# Changes to an antibody Fv designed against PqqD

The target is coenzyme PQQ synthesis protein D (PqqD) from Clostridium: MEFQNQQLVKWECNNWYIREDKLIQICTQDGGSVILNPVFSNIWVNINYEITLEELWNKVKDSVTWNQFENTIEELKLYNLIYIIDVEDEFNLIFG

The starting Fv, numbered sequentially along each chain, is: VH: EVQLVESGPSLVKPSQTLSLTCSVTGDSITINKWNWIRKFPGNKLEFMGYIKHKDKTFYKPSLKSRISITRDTSKNQYFLQLNSVTAEDTATYYCARDANGDGYLGAGLLYWGQGTSVTVSS VL: DIQMTQTTSSLSASLGDGITISCRASQDVILLLNWYQQKPDGTVKLLIYYGSLLLSGVPSRFSGSGSGTDYSLTISNLEQEDIATYFCQQNLDDVRTFGGGTKLEIK

Backbone model:
């Protein structure tokens, strides 16, 4: 596990809902949508607007493997559904 | 529409390297997972590996010592090299892309090429 | 590797019938289970993802069910175009393993 700095994970898209099948559906700004698989959906809901990457891992580690977690974070970030910021960088944006 | 087309030799001699190309149109290979799958005589499918963002690769452990998957983003192509082939590597080889970005994340293999038949024989 | 077993290697059925194809995983795959159709000409299509969800454009006579280690593909009201080999595939880990396939023929 490489948590070198305290990093915050934040939802980039806040327009989403839990489907009847319990999967997450995210409605993108371009009018499209994305359905997350069961692993992605589990991790997504545990973000709850924002959370540190370490806290998120600790919440899901009994239900997903590290590989699944890392892949989920990478894919969500790649498709602009979440973003990650160092706590130090966020401090600088507010007080810098 | 996304299209994948496999190309390469149909006959390779034992102990040589099998090299195949997947040419992609309708999508950029810089994102997603770009897979190689093969189908043996007898209709068994085997996942071989993929390449994804930042040239990260994953290989089936039993193939890891012999396989290499690379890409050329300027040509929108990705490649399979399988070293030290034997008759057991005779198969139809497919390239395939995950369904990511088409309304799904973490789903199955949505786009497949038509496959290219490769025989390993003396 | 997660082993995927389709015990029935071939089925023969009549037009208009319903059939069910079974797939068993060697461990719980938590609905990360896909179904593919391979037509005789070699083309492959994803039909079902996440255990039971139909891909857009797939006829509603196809349905997927199951959980844990046991999954099924059901095709109702069989049509000539359904002649194909059907594969299950787990997507839980990076080594994406397939079942041995079930060949469907219309008699």
């Amino acid at each position: 596990m490489e948590f070198q700095n305290q990093q915050l994970v934040k939802w980039e898209c806040n327009n989403w809902y839990i489907r009847e099948d319990k999967l997450i559906q995210i409605c993108t700004q371009d009018g499209g949508s994305v359905i997350l698989n069961p692993v992605f959906s589990n991790i997504w809901v545990n973000i709850n607007y924002e959370i540190t990457l370490e806290e998120l891992w600790n919440k899901v580690k009994d239900s997903v493997t590290w590989n699944q977690f890392e892949n989920t974070i990478e894919e969500l970030k790649l498709y602009n559904l979440i973003y990650i910021i160092d706590v130090e960088d966020e401090f600088n944006l507010i007080f810098g | 529409e996304v299209q994948l087309v496999e190309s390469g030799p149909s006959l390779v001699k034992p102990s040589q390297t099998l090299s195949l190309t997947c040419s992609v149109t309708g999508d950029s290979i810089t994102i997603n997972k770009w897979n190689w799958i093969r189908k043996f005589p007898g209709n068994k499918l085997e996942f071989m590996g993929y390449i994804k963002h930042k040239d990260k690769t994953f290989y089936k452990p039993s193939l890891k010592s012999r396989i290499s998957i690379t890409r050329d983003t300027s040509k929108n192509q990705y490649f399979l090299q399988l070293n030290s082939v034997t008759a057991e590597d005779t198969a139809t080889y497919y390239c395939a892309r995950d369904a990511n970005g088409d309304g799904y994340l973490g789903a199955g293999l949505l786009y497949w090429g038509q496959g290219t038949s490769v025989t390993v024989s003396s | 590797d997660i082993q995927m077993t389709q015990t029935t290697s071939s089925l023969s059925a009549s037009l208009g019938d319903g059939i069910t194809i079974s797939c068993r995983a060697s461990q719980d795959v938590i609905l990360l289970l896909n179904w593919y159709q391979q037509k005789p000409d070699g083309t492959v299509k994803l039909l079902i993802y996440y255990g039971s969800l139909l891909l857009s454009g797939v006829p509603s006579r196809f349905s997927g069910s199951g959980s844990g280690t046991d999954y099924s593909l059901t095709i109702s009201n069989l049509e000539q175009e359904d002649i194909a080999t059907y594969f299950c595939q787990q997507n839980l880990d990076d080594v994406r393993t397939f079942g041995g396939g079930t060949k469907l023929e219309i008699k």

Every structure and outcome here is a computed prediction, and none has been measured in a laboratory.

1. Q: Do heavy N32I and K52Y give better predicted affinity than the starting sequence has? A: No, about equal affinity. In CDR-H1, Asn32 hydrogen-bonds to target Tyr79, and in CDR-H2, Lys52 forms a salt bridge with target Glu74. Their replacements only graze those partners, which suggests that neither polar link is essential.

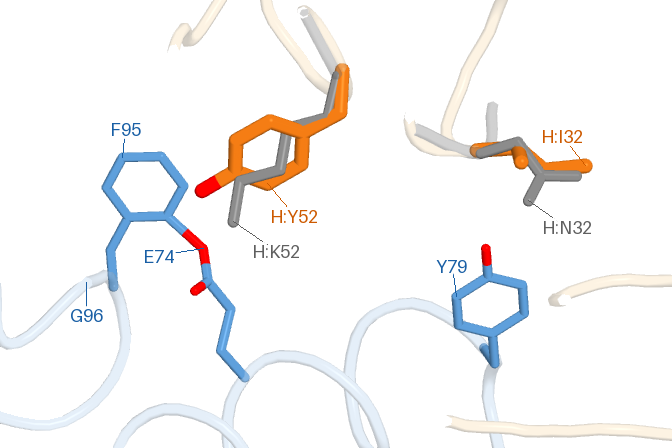
Heavy N32I and K52Y near target Glu74 and Tyr79, with the old binder laid onto the new pose, old side chains gray, new ones orange and target residues blue. Only one of the repeated predictions is pictured each time, with dashes for its possible hydrogen bonds; only those that persist from model to model count as bonds in the text.

2. Q: Is predicted binding lost with heavy Y104F and G106L? A: Yes, it declines. In CDR-H3, Phe104 packs against target Val34, Leu36, Tyr79 and Leu81, where Tyr104 makes little contact, but Leu106 loses glycine's backbone hydrogen bond to target Asn37. The pose shifts, and links to target Asn71, Glu74 and Glu75 break, probably outweighing the added packing.

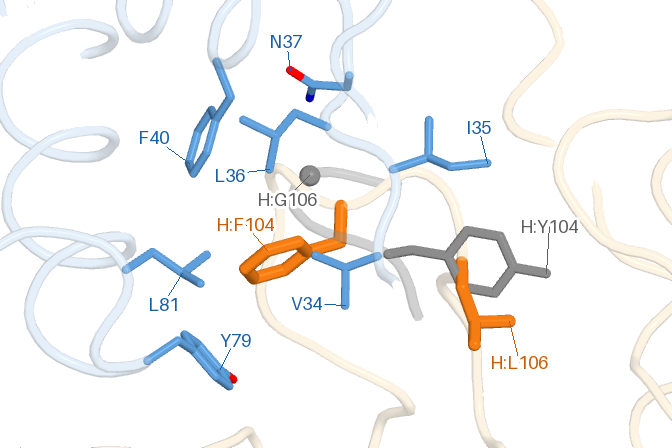
Heavy Y104F and G106L with target Val34, Leu36, Asn37, Tyr79 and Leu81.

3. Q: What's the binding verdict on heavy Y104F and L105Y? A: Unfavorable: weaker predicted binding. Heavy Leu105 nestles against target Val34, Leu36, Phe40 and Tyr79, while its backbone pairs with that of target Ile35 and Asn37. Tyr105 holds no lasting contact, and heavy position 104 stays peripheral. The larger, more polar ring probably fits this hydrophobic patch poorly.

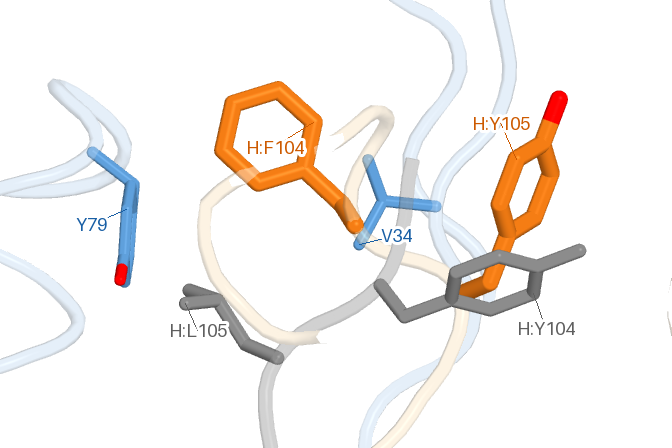
Heavy Y104F and L105Y near target Val34 and Tyr79, with the old binder laid onto the new pose.

4. Q: Do heavy N100Y and light L53N give better predicted affinity than the parent sequence has? A: No, poorer affinity. Heavy Asn100 hydrogen-bonds to target Glu75 and rests against Tyr79; tyrosine keeps the packing and reaches target Val34 but drops the bond. In CDR-L2, Asn53 gains a hydrogen bond to target Asp21. That apparently fails to compensate, as contacts with target Pro38, Asn71 and Leu78 also go.

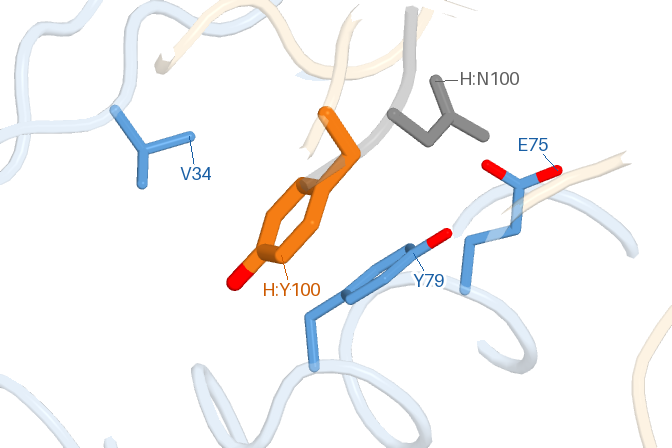
Heavy N100Y with target Val34, Glu75 and Tyr79.

5. Q: Is predicted binding lost with heavy L105I and light D94N? A: Yes, it declines. Heavy Ile105 still meets target Val34, Phe40 and Tyr79, but loses Leu36 and both backbone hydrogen bonds. Light position 94, in CDR-L3, has no stable contact either way. Isoleucine's branching near the backbone is the likelier cause, although the two changes are not separated.

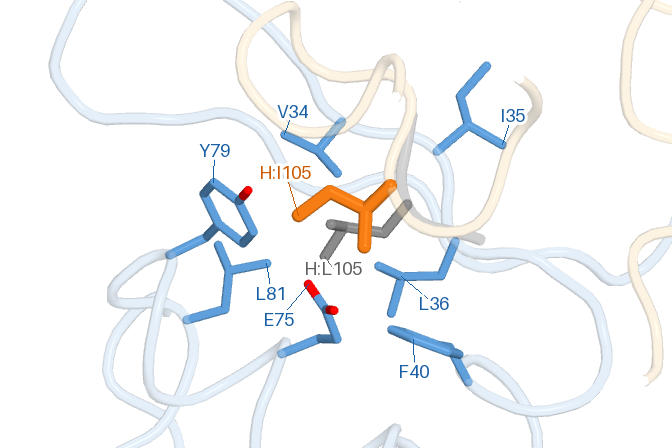
Heavy L105I with target Val34, Ile35, Leu36, Phe40 and Tyr79.

6. Q: What's the binding verdict on heavy Y104G and light L32H? A: Unfavorable: much weaker predicted binding. Light Leu32, in CDR-L1, lies against target Asn37 and Pro38, while heavy Tyr104 only skims the target. The variant cannot be placed reliably, so explanations are tentative: histidine may spoil the packing, or glycine may loosen CDR-H3.

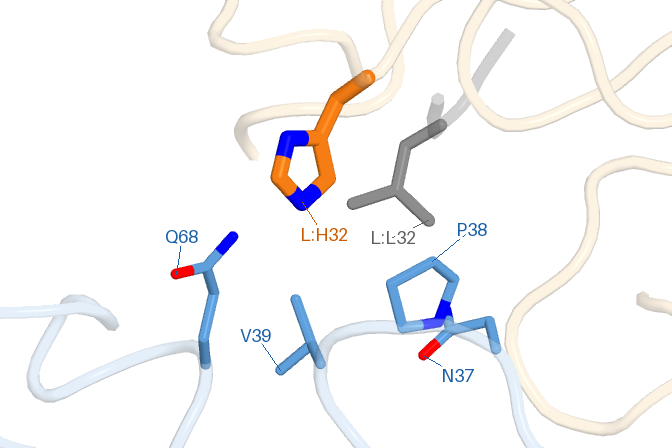
Light L32H with target Asn37, Pro38, Val39 and Gln68.

7. Q: Do heavy N100I and light L92Q improve on the parent sequence's predicted affinity? A: No, it is about equal. Heavy Ile100 keeps the packing with target Tyr79 but cannot hydrogen-bond to Glu75. Light Gln92 retains leucine's backbone bond to target Gln68. Heavy Leu105 loses its backbone pairing, perhaps offset by new bonds from heavy Lys52 to target Asn71 and light Asp94 to target Asn67.

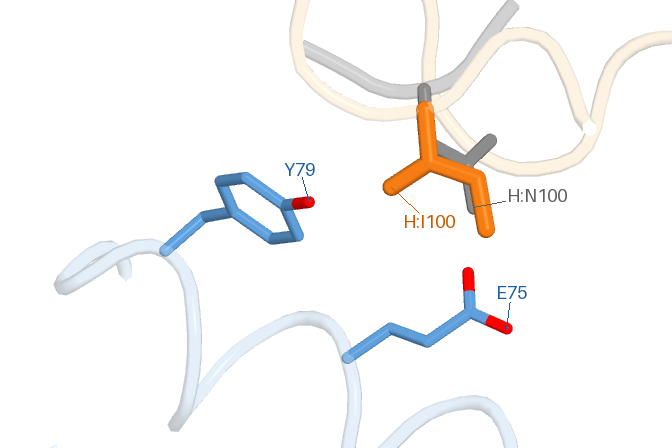
Heavy N100I with target Glu75 and Tyr79.

8. Q: Is predicted binding lost with heavy G101M and light L32Y? A: Yes, it declines sharply. Heavy Gly101 sits at the edge of target Tyr79, and light Leu32 covers target Asn37 and Pro38. Both replacements add bulk and may crowd the interface, but no dependable pose emerges to show it.

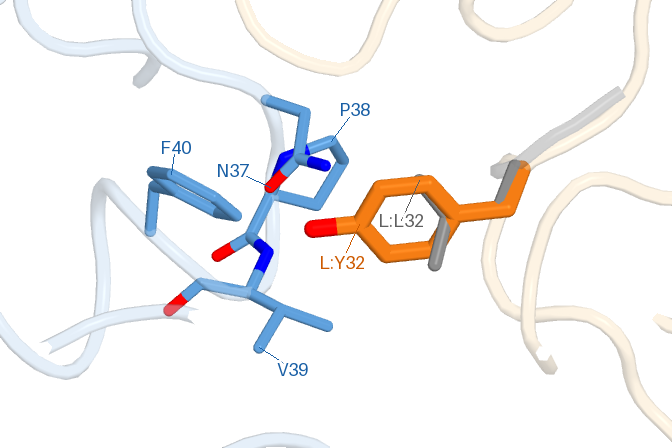
Light L32Y near target Asn37, Pro38 and Val39, with the variant laid onto the earlier design's pose.

9. Q: What's the binding verdict on heavy N100Y and L105S? A: Unfavorable: much weaker predicted binding. The changes remove the amide that bonds to target Glu75 and the leucine that covers the hydrophobic patch. The resulting pose is uncertain, but serine is plausibly too small and polar to stand in for leucine.

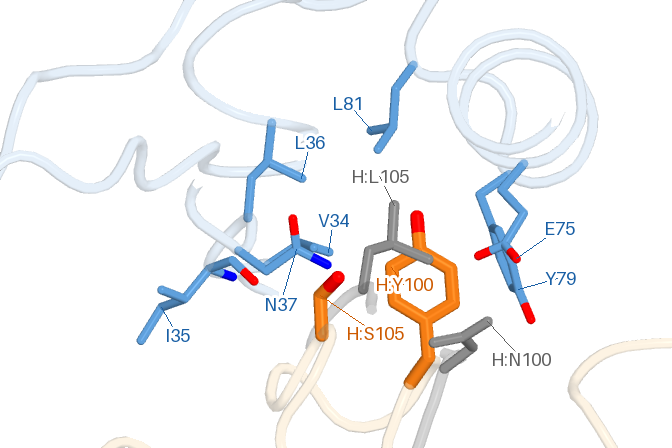
Heavy N100Y and L105S with target Val34, Leu36, Glu75 and Tyr79.

10. Q: Do light I30Y and Y50K give better predicted affinity than the parent sequence has? A: No, far poorer affinity. Light Ile30 is marginal, but light Tyr50 spreads across target Leu23, Ile35, Leu36 and Asn37 and hydrogen-bonds to the backbone of Ile35 and Asn37. A flexible, charged lysine probably cannot replace that ring and hydroxyl, though the variant has no trustworthy pose.

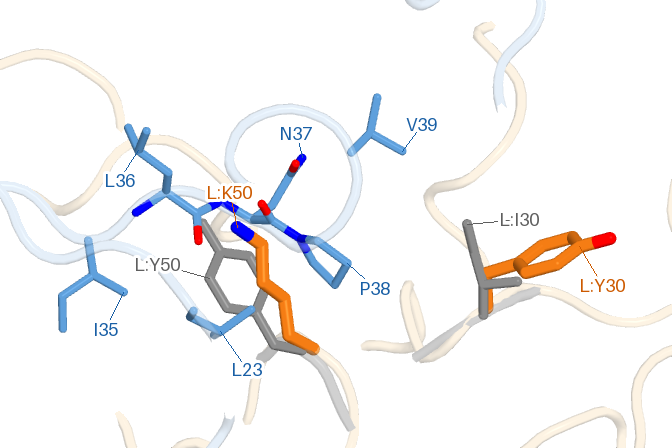
Light I30Y and Y50K near target Leu23, Ile35, Asn37 and Pro38, with the variant laid onto the earlier design's pose.

11. Q: Is predicted binding lost with heavy N100V and G101Y? A: Yes, it declines. Heavy Val100 stays against target Tyr79 without the bond to Glu75, heavy Tyr101 finds no stable partner, and heavy Leu105 loses its backbone bond to target Asn37. Similar losses are tolerated in round 7, so the contacts alone do not explain this result.

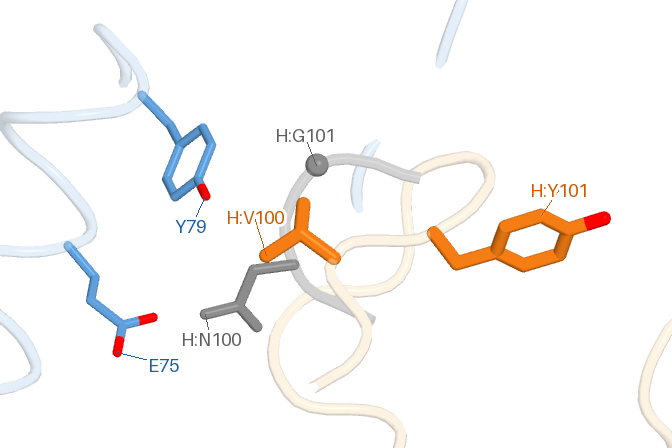
Heavy N100V and G101Y with target Glu75 and Tyr79.

12. Q: What's the binding verdict on light L32K and L53Y? A: Unfavorable: much weaker predicted binding. Lysine brings a charge to where light Leu32 meets target Asn37 and Pro38, and tyrosine enlarges a residue that only brushes target Arg19, Asp21 and Leu23. No reliable pose results. Together with rounds 6 and 8, this suggests that light Leu32 matters, although it is never changed alone.

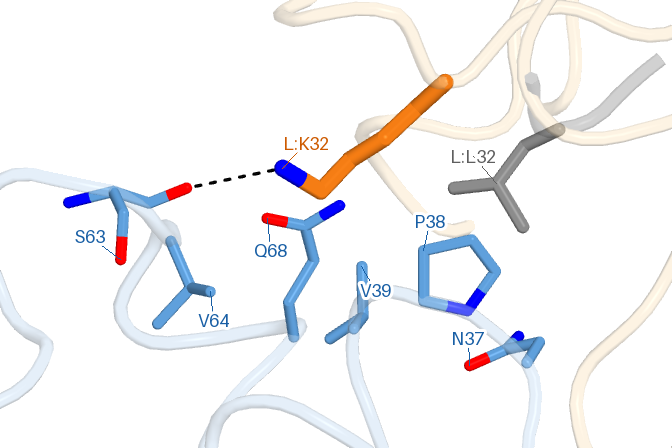
Light L32K with target Asn37, Pro38, Val39 and Gln68.

13. Q: Do heavy G101Y and light D94T improve on the parent sequence's predicted affinity? A: No, it is poorer. Neither original residue makes much target contact, and the variant's placement is uncertain. Since round 11 shares heavy G101Y, a large ring may be awkward at this point in the loop.

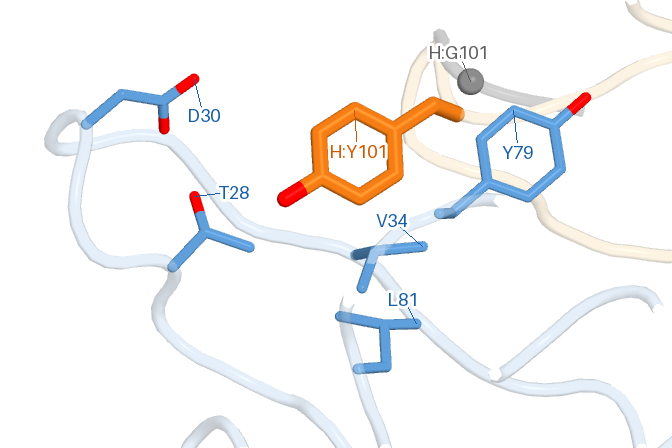
Heavy G101Y with target Val34, Tyr79 and Leu81.

14. Q: Is predicted binding lost with heavy G101I and light I30T? A: No, it's preserved. Heavy Ile101 has no lasting contact, while light Thr30 settles against target Pro38, which isoleucine only grazes. Heavy Asn100 lets go of target Glu75 and Tyr79, perhaps balanced by new bonds to target Arg19 and Asn71. Heavy position 101 apparently need not be glycine.

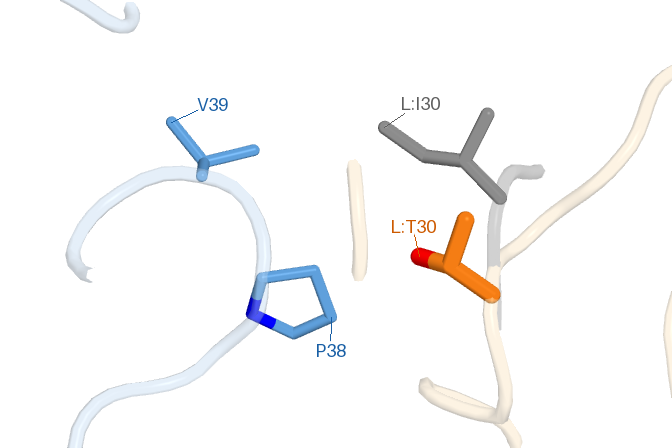
Light I30T with target Pro38 and Val39.

15. Q: What's the binding verdict on heavy K33Y and Y104R? A: Favorable: stronger predicted binding. In CDR-H1, Tyr33 keeps lysine's hydrogen bond to target Asn71 and adds both a hydrogen bond and packing with Glu75. Heavy Arg104 now lies against target Ile35, and heavy Lys52 gains a bond to target Asn71. A ring with a polar tip seems to suit this target helix, but either change could be responsible. Both enter the parent sequence.

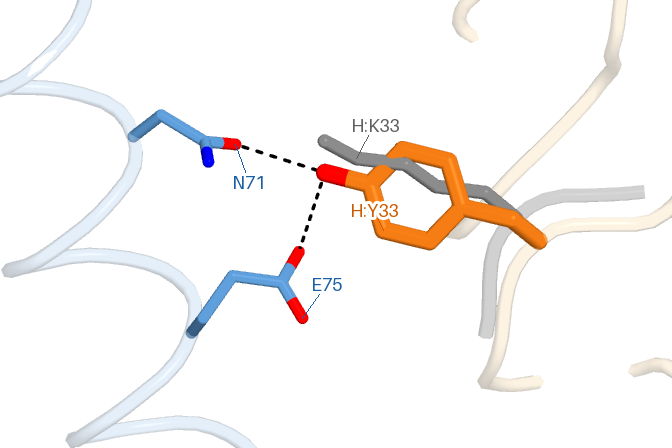
Heavy K33Y with target Asn71 and Glu75.

16. Q: Do heavy L105I and light L32F give better predicted affinity than the new parent sequence has? A: No, poorer affinity. Light Phe32 extends its packing to target Val39, but heavy Ile105 again misses target Leu36. Also lost are heavy Lys52's salt bridge, heavy Arg104's packing and heavy Gly106's backbone bond. As in round 5, isoleucine appears to be the less suitable shape, even though it keeps backbone bonds here.

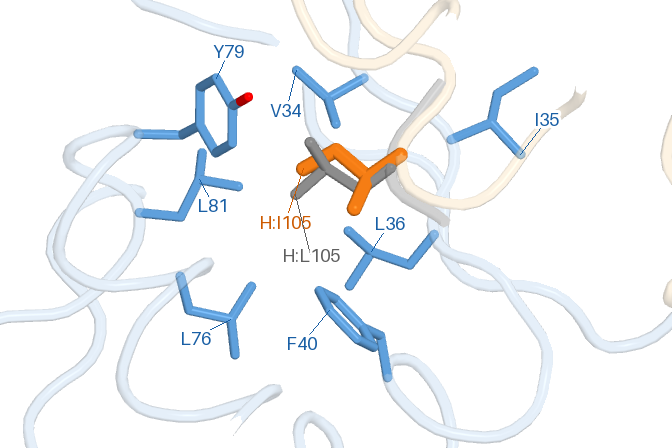
Heavy L105I with target Val34, Leu36, Phe40 and Tyr79.

17. Q: Is predicted binding lost with light L92N and V95N? A: No, it's gained. In the current parent sequence, light Leu92 hardly reaches target Gln68, whereas Asn92 makes both backbone and side-chain hydrogen bonds with it. Light position 95 has no stable contact before or after, so the pairing of two amides is the likelier source of the gain. Both changes are carried forward.

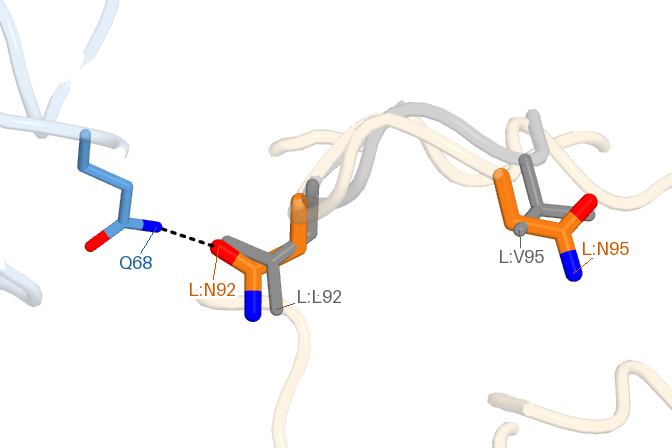
Light L92N and V95N with target Gln68.

18. Q: What's the binding verdict on light L31G and R96L? A: Favorable: stronger predicted binding. Light Gly31 gives up a faint contact with target Pro38, and light position 96 has no steady partner in either form. Light Leu53 gains packing with target Ile35, while hydrogen bonds from heavy Asn32 to target Tyr79 and heavy Tyr33 to target Glu75 disappear. These contacts do not explain the gain, which may come from how the loops settle. Both changes are kept.

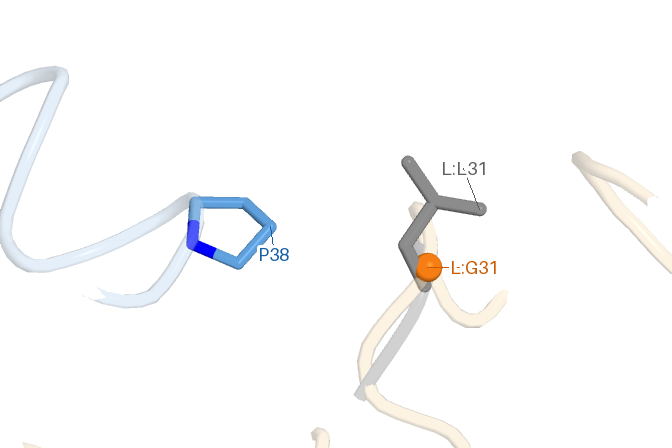
Light L31G with target Pro38.

The best design combines heavy K33Y and Y104R with light L31G, L92N, V95N and R96L, and is predicted to bind far better than the starting Fv, with a confidently modelled interface: VH: EVQLVESGPSLVKPSQTLSLTCSVTGDSITINYWNWIRKFPGNKLEFMGYIKHKDKTFYKPSLKSRISITRDTSKNQYFLQLNSVTAEDTATYYCARDANGDGRLGAGLLYWGQGTSVTVSS VL: DIQMTQTTSSLSASLGDGITISCRASQDVIGLLNWYQQKPDGTVKLLIYYGSLLLSGVPSRFSGSGSGTDYSLTISNLEQEDIATYFCQQNNDDNLTFGGGTKLEIK

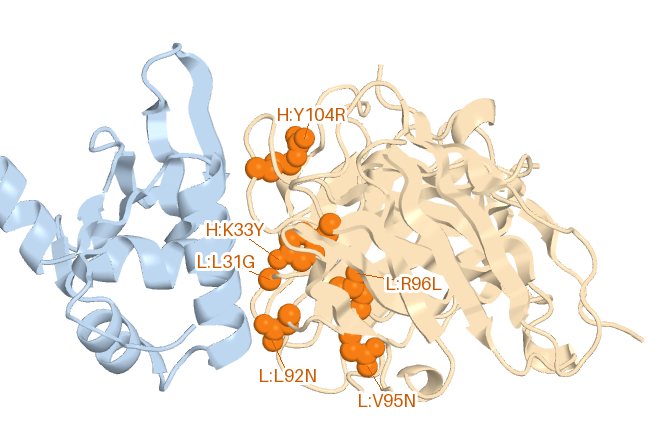
The whole final complex, with the target pale blue, the binder pale orange and side chains that differ from the start as orange spheres.

Against this target, the predictions favor a binder that grips the stretch from target Val34 to Phe40 through both packing and backbone hydrogen bonds. Leucine at heavy 105 covers the hydrophobic patch, and the backbones of heavy Gly103, Leu105 and Gly106 engage target Ile35 and Asn37. Light Tyr50 adds a ring and a hydroxyl along the same stretch, and light Leu32 supplies a compact nonpolar side chain against target Pro38.

Along the target helix from Asn67 to Tyr79, the predictions favor more polar partners. The best design places heavy Tyr33 and Asn100 at target Glu75, heavy Lys52 and Lys56 at target Glu74, heavy His53 against target Leu78, light Asn92 at target Gln68 and light Asp94 at target Asn67. Some of these links appear exchangeable, including those of heavy Lys52 and Asn100.

The predictions disfavor variants that replace heavy Leu105, light Tyr50 or light Leu32, put leucine at heavy 106, or put tyrosine at heavy 100 or 101. Because every round pairs two changes, each preference for a single position remains an inference.